Student: The target is a response regulator receiver domain-containing protein from Algoriphagus: MPLLNIKREILIVEDDQHFHMMLKKAFLTLDPNLTLHSFFDGLDAIEFVRDPMEDSDKQYKSVILLDLTMPILDGWGFLDLFKSLPQEVQDQYTIFIVSSSINKSDRDKALTYSSVKHYYTKPLLVADFNQILKACDEALD

The starting nanobody, numbered sequentially along its chain, is: EVQLVESGGGLVQAGGSLRLSCVASGITVSFDFAAWYRQPPGNERDWVATIIDDDTFYADSVKGRFTVSRDNAKNTLYLQMNSLEPEDTATYYCWDFSLDIWGQGTLVTVSS

Predicted starting complex, target first:
Amino acid sequence: MPLLNIKREILIVEDDQHFHMMLKKAFLTLDPNLTLHSFFDGLDAIEFVRDPMEDSDKQYKSVILLDLTMPILDGWGFLDLFKSLPQEVQDQYTIFIVSSSINKSDRDKALTYSSVKHYYTKPLLVADFNQILKACDEALD
Amino acid sequence: EVQLVESGGGLVQAGGSLRLSCVASGITVSFDFAAWYRQPPGNERDWVATIIDDDTFYADSVKGRFTVSRDNAKNTLYLQMNSLEPEDTATYYCWDFSLDIWGQGTLVTVSS
């Protein structure tokens, strides 16, 4: 299996433009072939997840980086809508929370959502970026 | 060992200015993706400013007063701090993505 040819995909769901630029620079430095999608609120992100632009021979999970605080539809609203999607859609994604909140209650609540794998507190370190990239290597099924 | 070393901190009156420097020892670093953070006494580390290639970004509390820059010929990252306020009192740290290390910090104290 030629894992070296994996087309990694990350969805950044975050309202802060400078954080988008930081994440893009970090990830593209580590993997220049990465596909990145930017969403500045949860509503645009959930619409993408419901109806992806491309018909899929998809073999690997995509990663969603989700901030909890956003206008229009926040991260909690995104998570609630995401878990109402067909299981086949949910299984295509791994969600990582990336938040400024150090609140244990927020971390514990986020981790009750089955698609949420980890809760990162900003700022992210290089090891965190590498862990997120490895999650893109997770095969479907 | 590779280290980031901050300097230029000190005691300054409110309204004054300071210029912080950060140098990498033992290696050439371009600071293409680098940042300044600060830790006020008894508080957590706060983001201050970021430089990514030719773009700069600032926390709202410092916009218009602080400027991040670099001089690749001198292997140095700078933070120009103007119109300092007592709330700017903190230990200031630089960070570089390629090295993924923090410096030791330089203390800035702004007195009224």

Tutor: All structures and binding changes here are computed predictions, not laboratory measurements.

Student: Round 1 is S98H. Would you keep it or drop it?

Tutor: Keep it; predicted binding improves. In the binder's CDR3, S98 has no stable contact, while the longer histidine just reaches target T29. Binder D32 also gains a salt bridge to target K25, so the benefit may be indirect. This becomes the template, the design that further mutations build on.

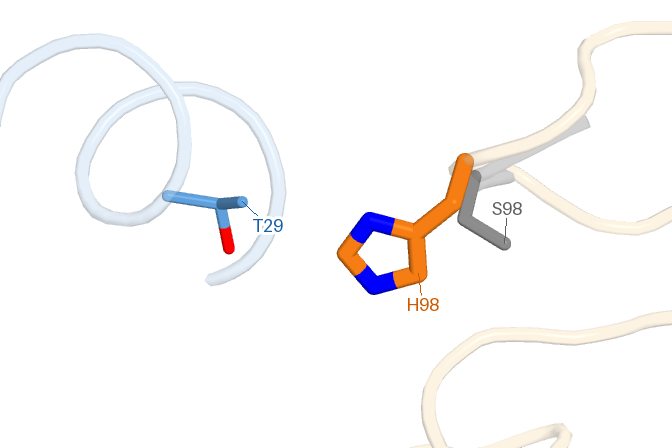
S98H near target T29, with the old side chain gray, the new one orange and target residues blue. These views use one predicted model apiece and draw its polar contacts as dashes; a bond that most other predictions lack is treated as absent in the text.

Student: Can I order D100E for round 2 without worrying about losing binding?

Tutor: No, predicted binding drops sharply. D100 in CDR3 rests against target V126, and the variant has no reliable pose. Glutamate keeps the charge and adds only one methylene, so the contacts don't explain such a large loss.

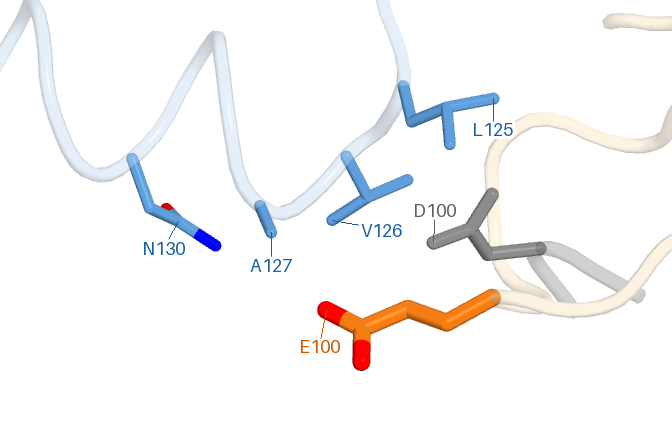
D100E with target L125, V126, A127 and N130.

Student: What's the verdict on round 3, with V29S, S30T and H98W?

Tutor: Unfavorable, with weaker predicted binding and an uncertain pose. Binder V29 and S30 in CDR1 have no steady contacts, and H98 only grazes target T29. Tryptophan may be too bulky there, but the three effects can't be separated.

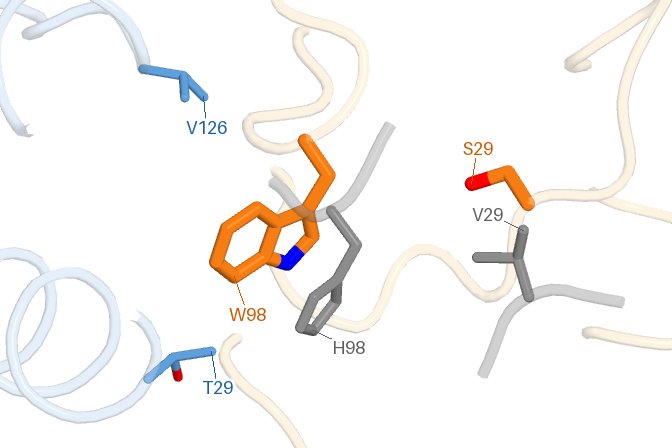
H98W and V29S with target T29 and V126.

Student: Round 4, true or false: F33Y would outperform the template.

Tutor: False, it is predicted to underperform badly, with no dependable pose. F33 in CDR1 lies against M22, K25 and A26 on a target helix. Tyrosine adds a hydroxyl, which may find neither room nor a hydrogen-bond partner on that largely nonpolar patch.

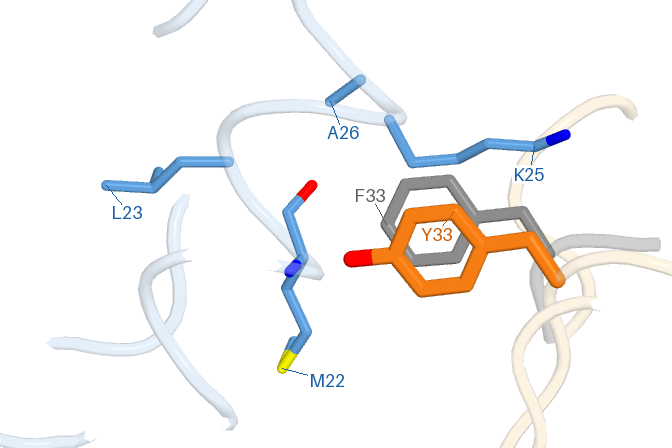
F33Y with target M22, L23, K25 and A26.

Student: What happens to binding with F97L in round 5?

Tutor: It is expected to deteriorate greatly. F97 in CDR3 spans target A26, T29, L30, V126 and F129, linking two helices. The leucine variant can't be placed confidently. Leucine is hydrophobic too, but probably too small to fill that space.

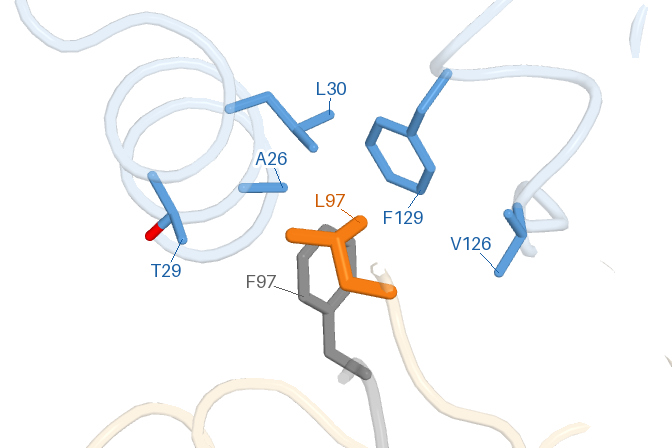
F97L with target A26, T29, L30, V126 and F129.

Student: Would you keep or drop H98Y in round 6?

Tutor: Drop it; modelled binding suffers heavily and the pose becomes unreliable. H98 only brushes target T29, so lost contact explains little. The larger ring might crowd the interface or disturb the loop.

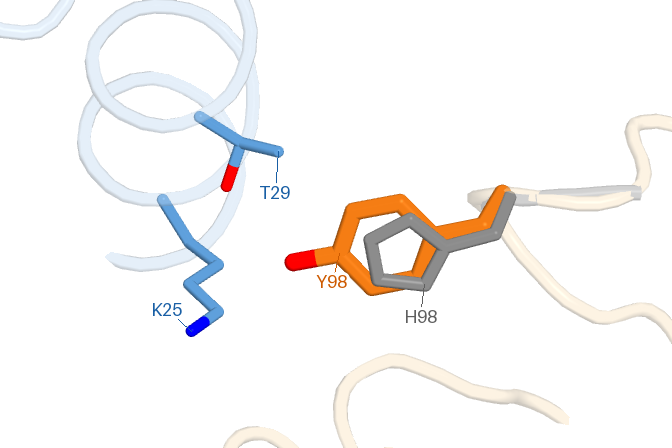
H98Y overlaid on the earlier pose, with target K25 and T29.

Student: Round 7 combines D55R, F57I and H98K. Can I order it without losing binding?

Tutor: No, a steep drop is predicted, with no clear pose. In CDR2, D55 skims target M21 and F57 covers target H18 and M21, while H98 remains a marginal contact. The variant removes that phenyl ring and adds positive charge to a binder facing target K25. Either could hurt.

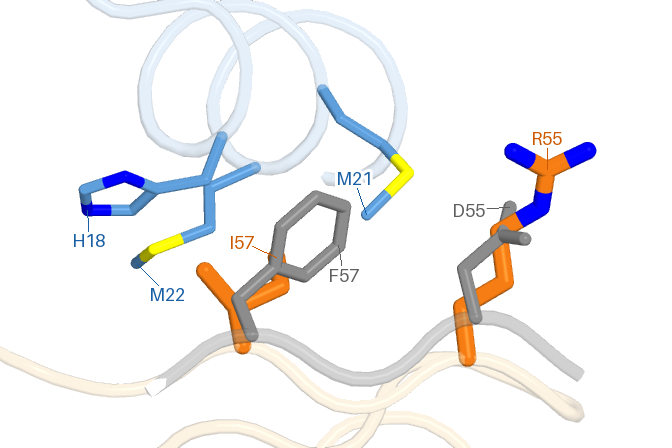
F57I and D55R with target H18, M21 and M22.

Student: What's the verdict on D32Y, F33L and T50S in round 8?

Tutor: Very favorable: predicted binding improves greatly, making this the template. In CDR1, Y32 trades the salt bridge for packing against target K25, and L33 keeps contact with target M22, K25 and A26. In CDR2, S50 retains threonine's hydrogen bond to target H18 and now also nestles against it.

Binder F97 loses target V126, but binder W95 gains contact with target M22 and P123, plus a hydrogen bond to the target's L124 backbone. Smaller side chains may let the surfaces settle closer, though this round alone can't assign credit.

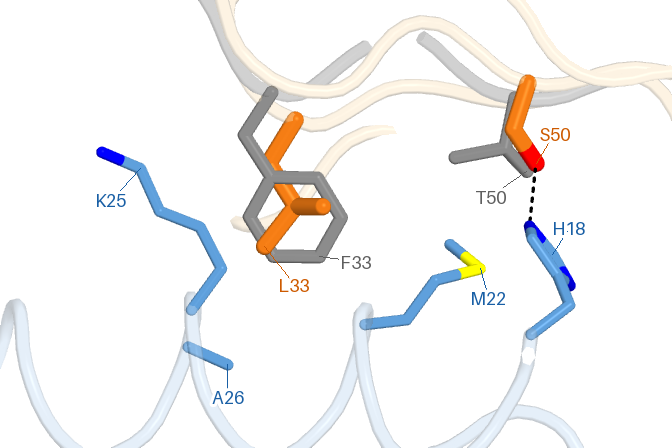
F33L and T50S with target H18, M22, K25 and A26.

Student: Round 9, true or false: I52L, F97L and D100R together would beat the template.

Tutor: False, they are predicted to fall far short, without a trustworthy pose. In the template, I52 of CDR2 sits on target M21, M22 and K25, F97 links the two helices, and D100 meets target V126. F97L is already costly alone, so we learn little about the other two.

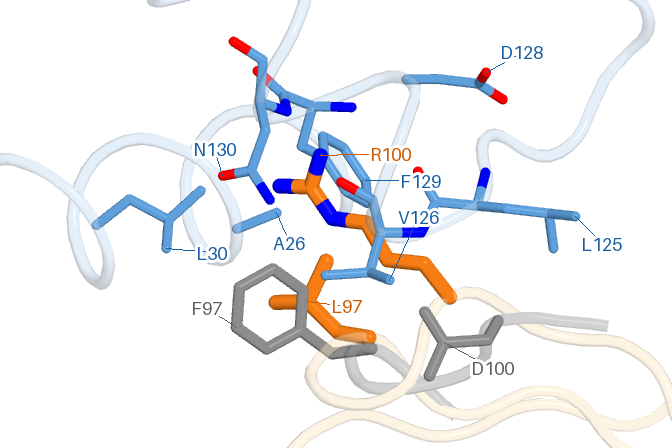
F97L and D100R overlaid on the earlier pose, with target A26, L30, L125, V126, D128, F129 and N130.

Student: What happens when the binder carries F57V in round 10?

Tutor: Predicted binding deteriorates severely, and no convincing pose remains. The F57 ring offers a broad face to target H18 and M21, and short, branched valine probably can't cover both.

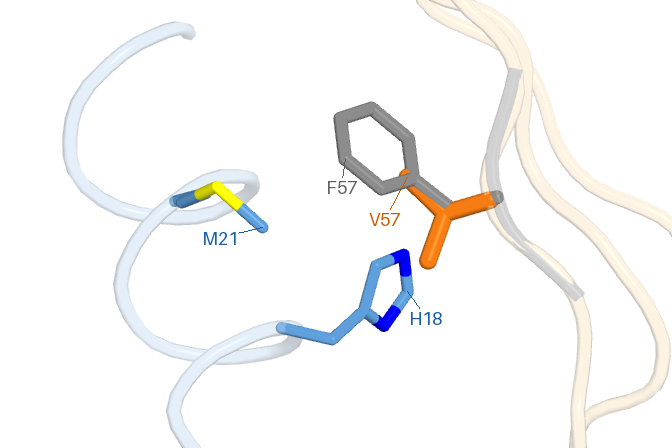
F57V overlaid on the earlier pose, with target H18 and M21.

Student: Round 11 brings V29F, S50T and H98W. Keep or drop?

Tutor: Drop them; computed binding suffers greatly and the pose is unresolved. Binder V29 has no steady contact, S50 hydrogen-bonds to target H18, and H98 now grazes target V126. All three mutations add bulk, but none can be blamed individually.

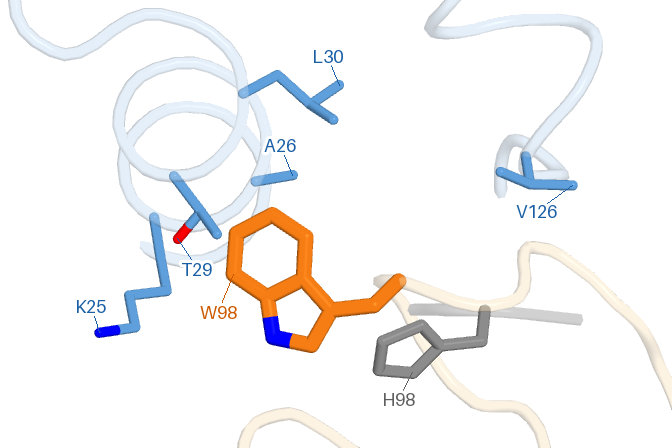
H98W overlaid on the earlier pose, with target K25, A26, T29, L30 and V126.

Student: Can I safely order S50T, F97W and L99F for round 12?

Tutor: No, binding is expected to plunge, with no reliable pose. Besides enlarging S50 and F97, this alters L99 in CDR3, which lies against target L125 and forms a backbone-to-backbone hydrogen bond with target V126. Bigger rings might push the loop out of position.

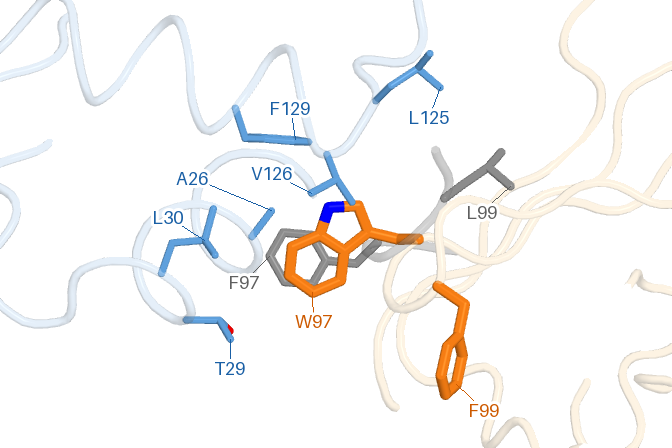
F97W and L99F with target A26, T29, L30, L125, V126 and F129.

Student: What's the verdict on round 13, with Y32D, L33F and D100E?

Tutor: Favorable: predicted binding improves, and this becomes the template. The contacts don't show why. D32 gives up tyrosine's contact with target K25, F33 covers the same patch as leucine, and E100 only skims target L125 and V126. Binder E44 loses target I102, W95 loses target P123, and S50 keeps only its hydrogen bond to target H18.

Yet this design differs from round 2's only by T50S and fares far better. That isolates a benefit of serine, at least alongside E100. Perhaps threonine's methyl hinders the fit near target H18.

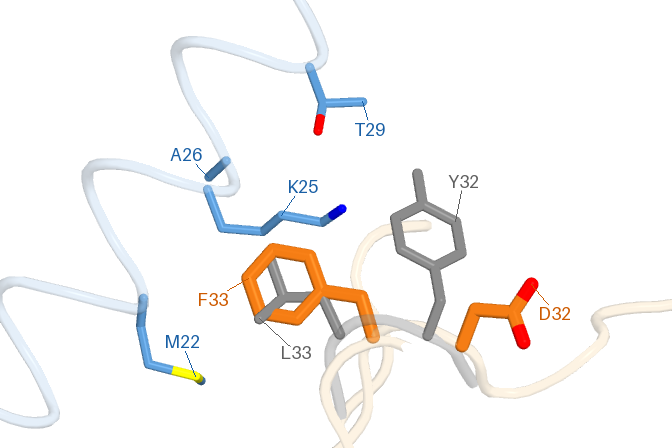
L33F and Y32D with target M22, K25, A26 and T29.

Student: Round 14, true or false: L99Y would outperform the template.

Tutor: False, it is predicted to do far worse. Tyrosine keeps only a glancing contact with target L125, and the backbone hydrogen bond to target V126 disappears. Binder F97 regains target V126, but W95 loses target F129. The ring seems to displace the loop, showing how a side chain can cost a backbone bond.

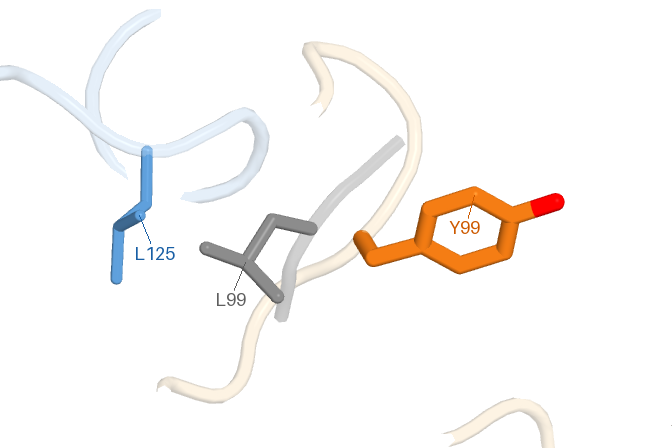
L99Y with target L125.

Student: What happens with I52W, F57M and F97L in round 15?

Tutor: Modelled binding deteriorates sharply. W52 meets target M22 instead of M21 and K25, and M57 holds neither target H18 nor M21. L97 keeps target A26, T29 and F129 but misses L30. Binder E100 settles onto target V126, which apparently can't offset the thinner coverage of the helix.

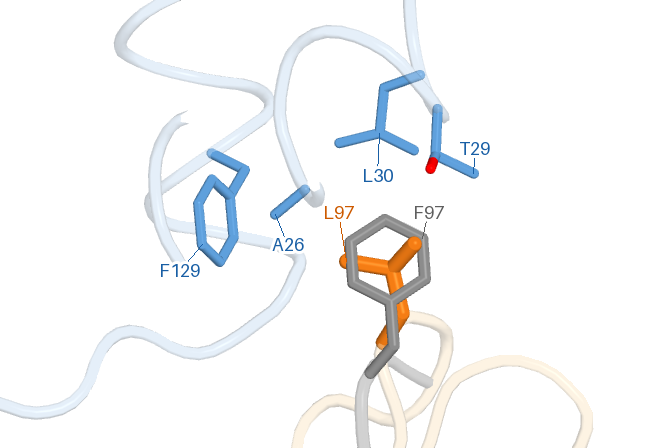
F97L with target A26, T29, L30 and F129.

Student: Would you keep or drop F33W, S50L and I52S in round 16?

Tutor: Drop them; predicted binding suffers badly and the pose is uncertain. Tryptophan may overfill the F33 site, leucine can't make serine's hydrogen bond to target H18, and serine offers little of isoleucine's nonpolar surface to target M21 and K25. Any of these could contribute.

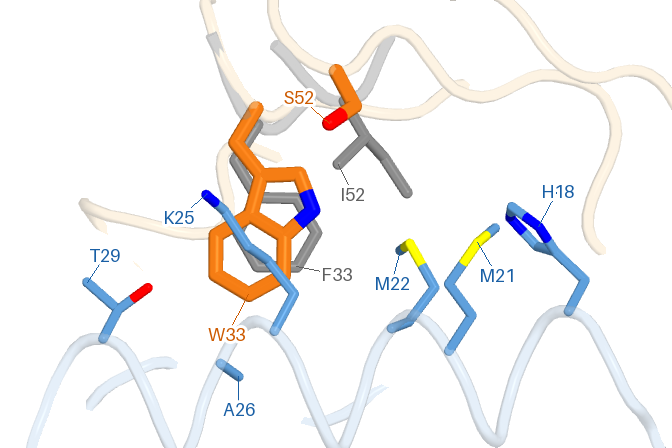
F33W and I52S overlaid on the earlier pose, with target H18, M21, M22, K25, A26 and T29.

Student: Can I order V29S, I52V and F57V for round 17 without losing binding?

Tutor: No, a large loss is expected, with no dependable pose. Binder V29 has no stable contact, but I52 and F57 both cover target M21, and both shrink. F57V alone is damaging in round 10 and could account for this.

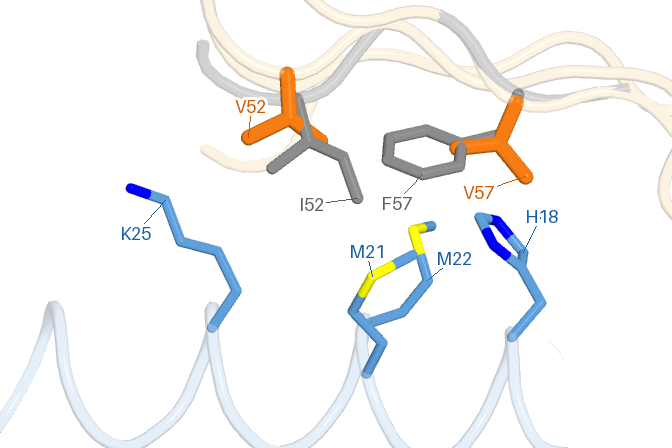
I52V and F57V overlaid on the earlier pose, with target H18, M21, M22 and K25.

Student: What's the verdict on I52V, F57K and F97Y in round 18?

Tutor: Strongly unfavorable, with much weaker predicted binding and no clear pose. The two side chains over target M21 become shorter or charged, and F97 gains a hydroxyl near target L30 and F129. Polar groups plausibly suit these patches poorly, though no mutation is isolated.

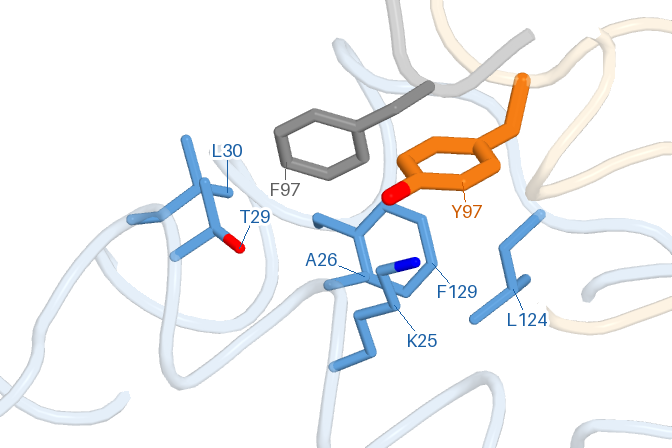
F97Y with target K25, A26, T29, L30, L124 and F129.

Student: Which design comes out best overall?

Tutor: The round 13 design, carrying T50S, S98H and D100E. It has a confidently modelled interface and is predicted to bind far better than the start: EVQLVESGGGLVQAGGSLRLSCVASGITVSFDFAAWYRQPPGNERDWVASIIDDDTFYADSVKGRFTVSRDNAKNTLYLQMNSLEPEDTATYYCWDFHLEIWGQGTLVTVSS

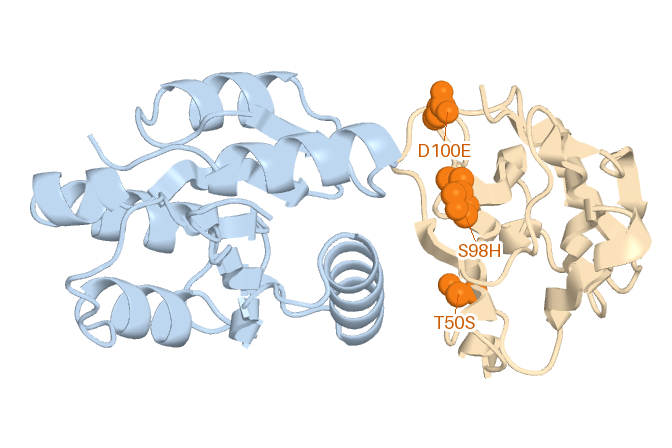
The final complex, with the target pale blue, the binder pale orange and side chains that differ from the start as orange spheres.

Student: So what does this target want from a binder?

Tutor: The predictions favor closely fitted nonpolar side chains along the target helix from H18 to L30. Binder F57 covers H18 and M21, I52 covers M21 and K25, F33 covers M22, K25 and A26, and F97 bridges to F129. Leucine also works at binder position 33, in combination. Polar partners complete this face: binder S50 and W47 hydrogen-bond to target H18, and binder D53 forms a salt bridge with target K25.

Along the target's P123 to V126 stretch, they favor backbone hydrogen bonds from binder W95 and L99, supported by packing from framework Y37 and W102. Histidine is the preferred residue tried at binder position 98, while E100 fares well only with S50 present.

They argue against shrinking binder F57 or F97, and against tyrosine at 33, 98 or 99. I52 changes only in combinations, so its tolerance is less certain. Even a single added methyl or hydroxyl can upset the predicted fit.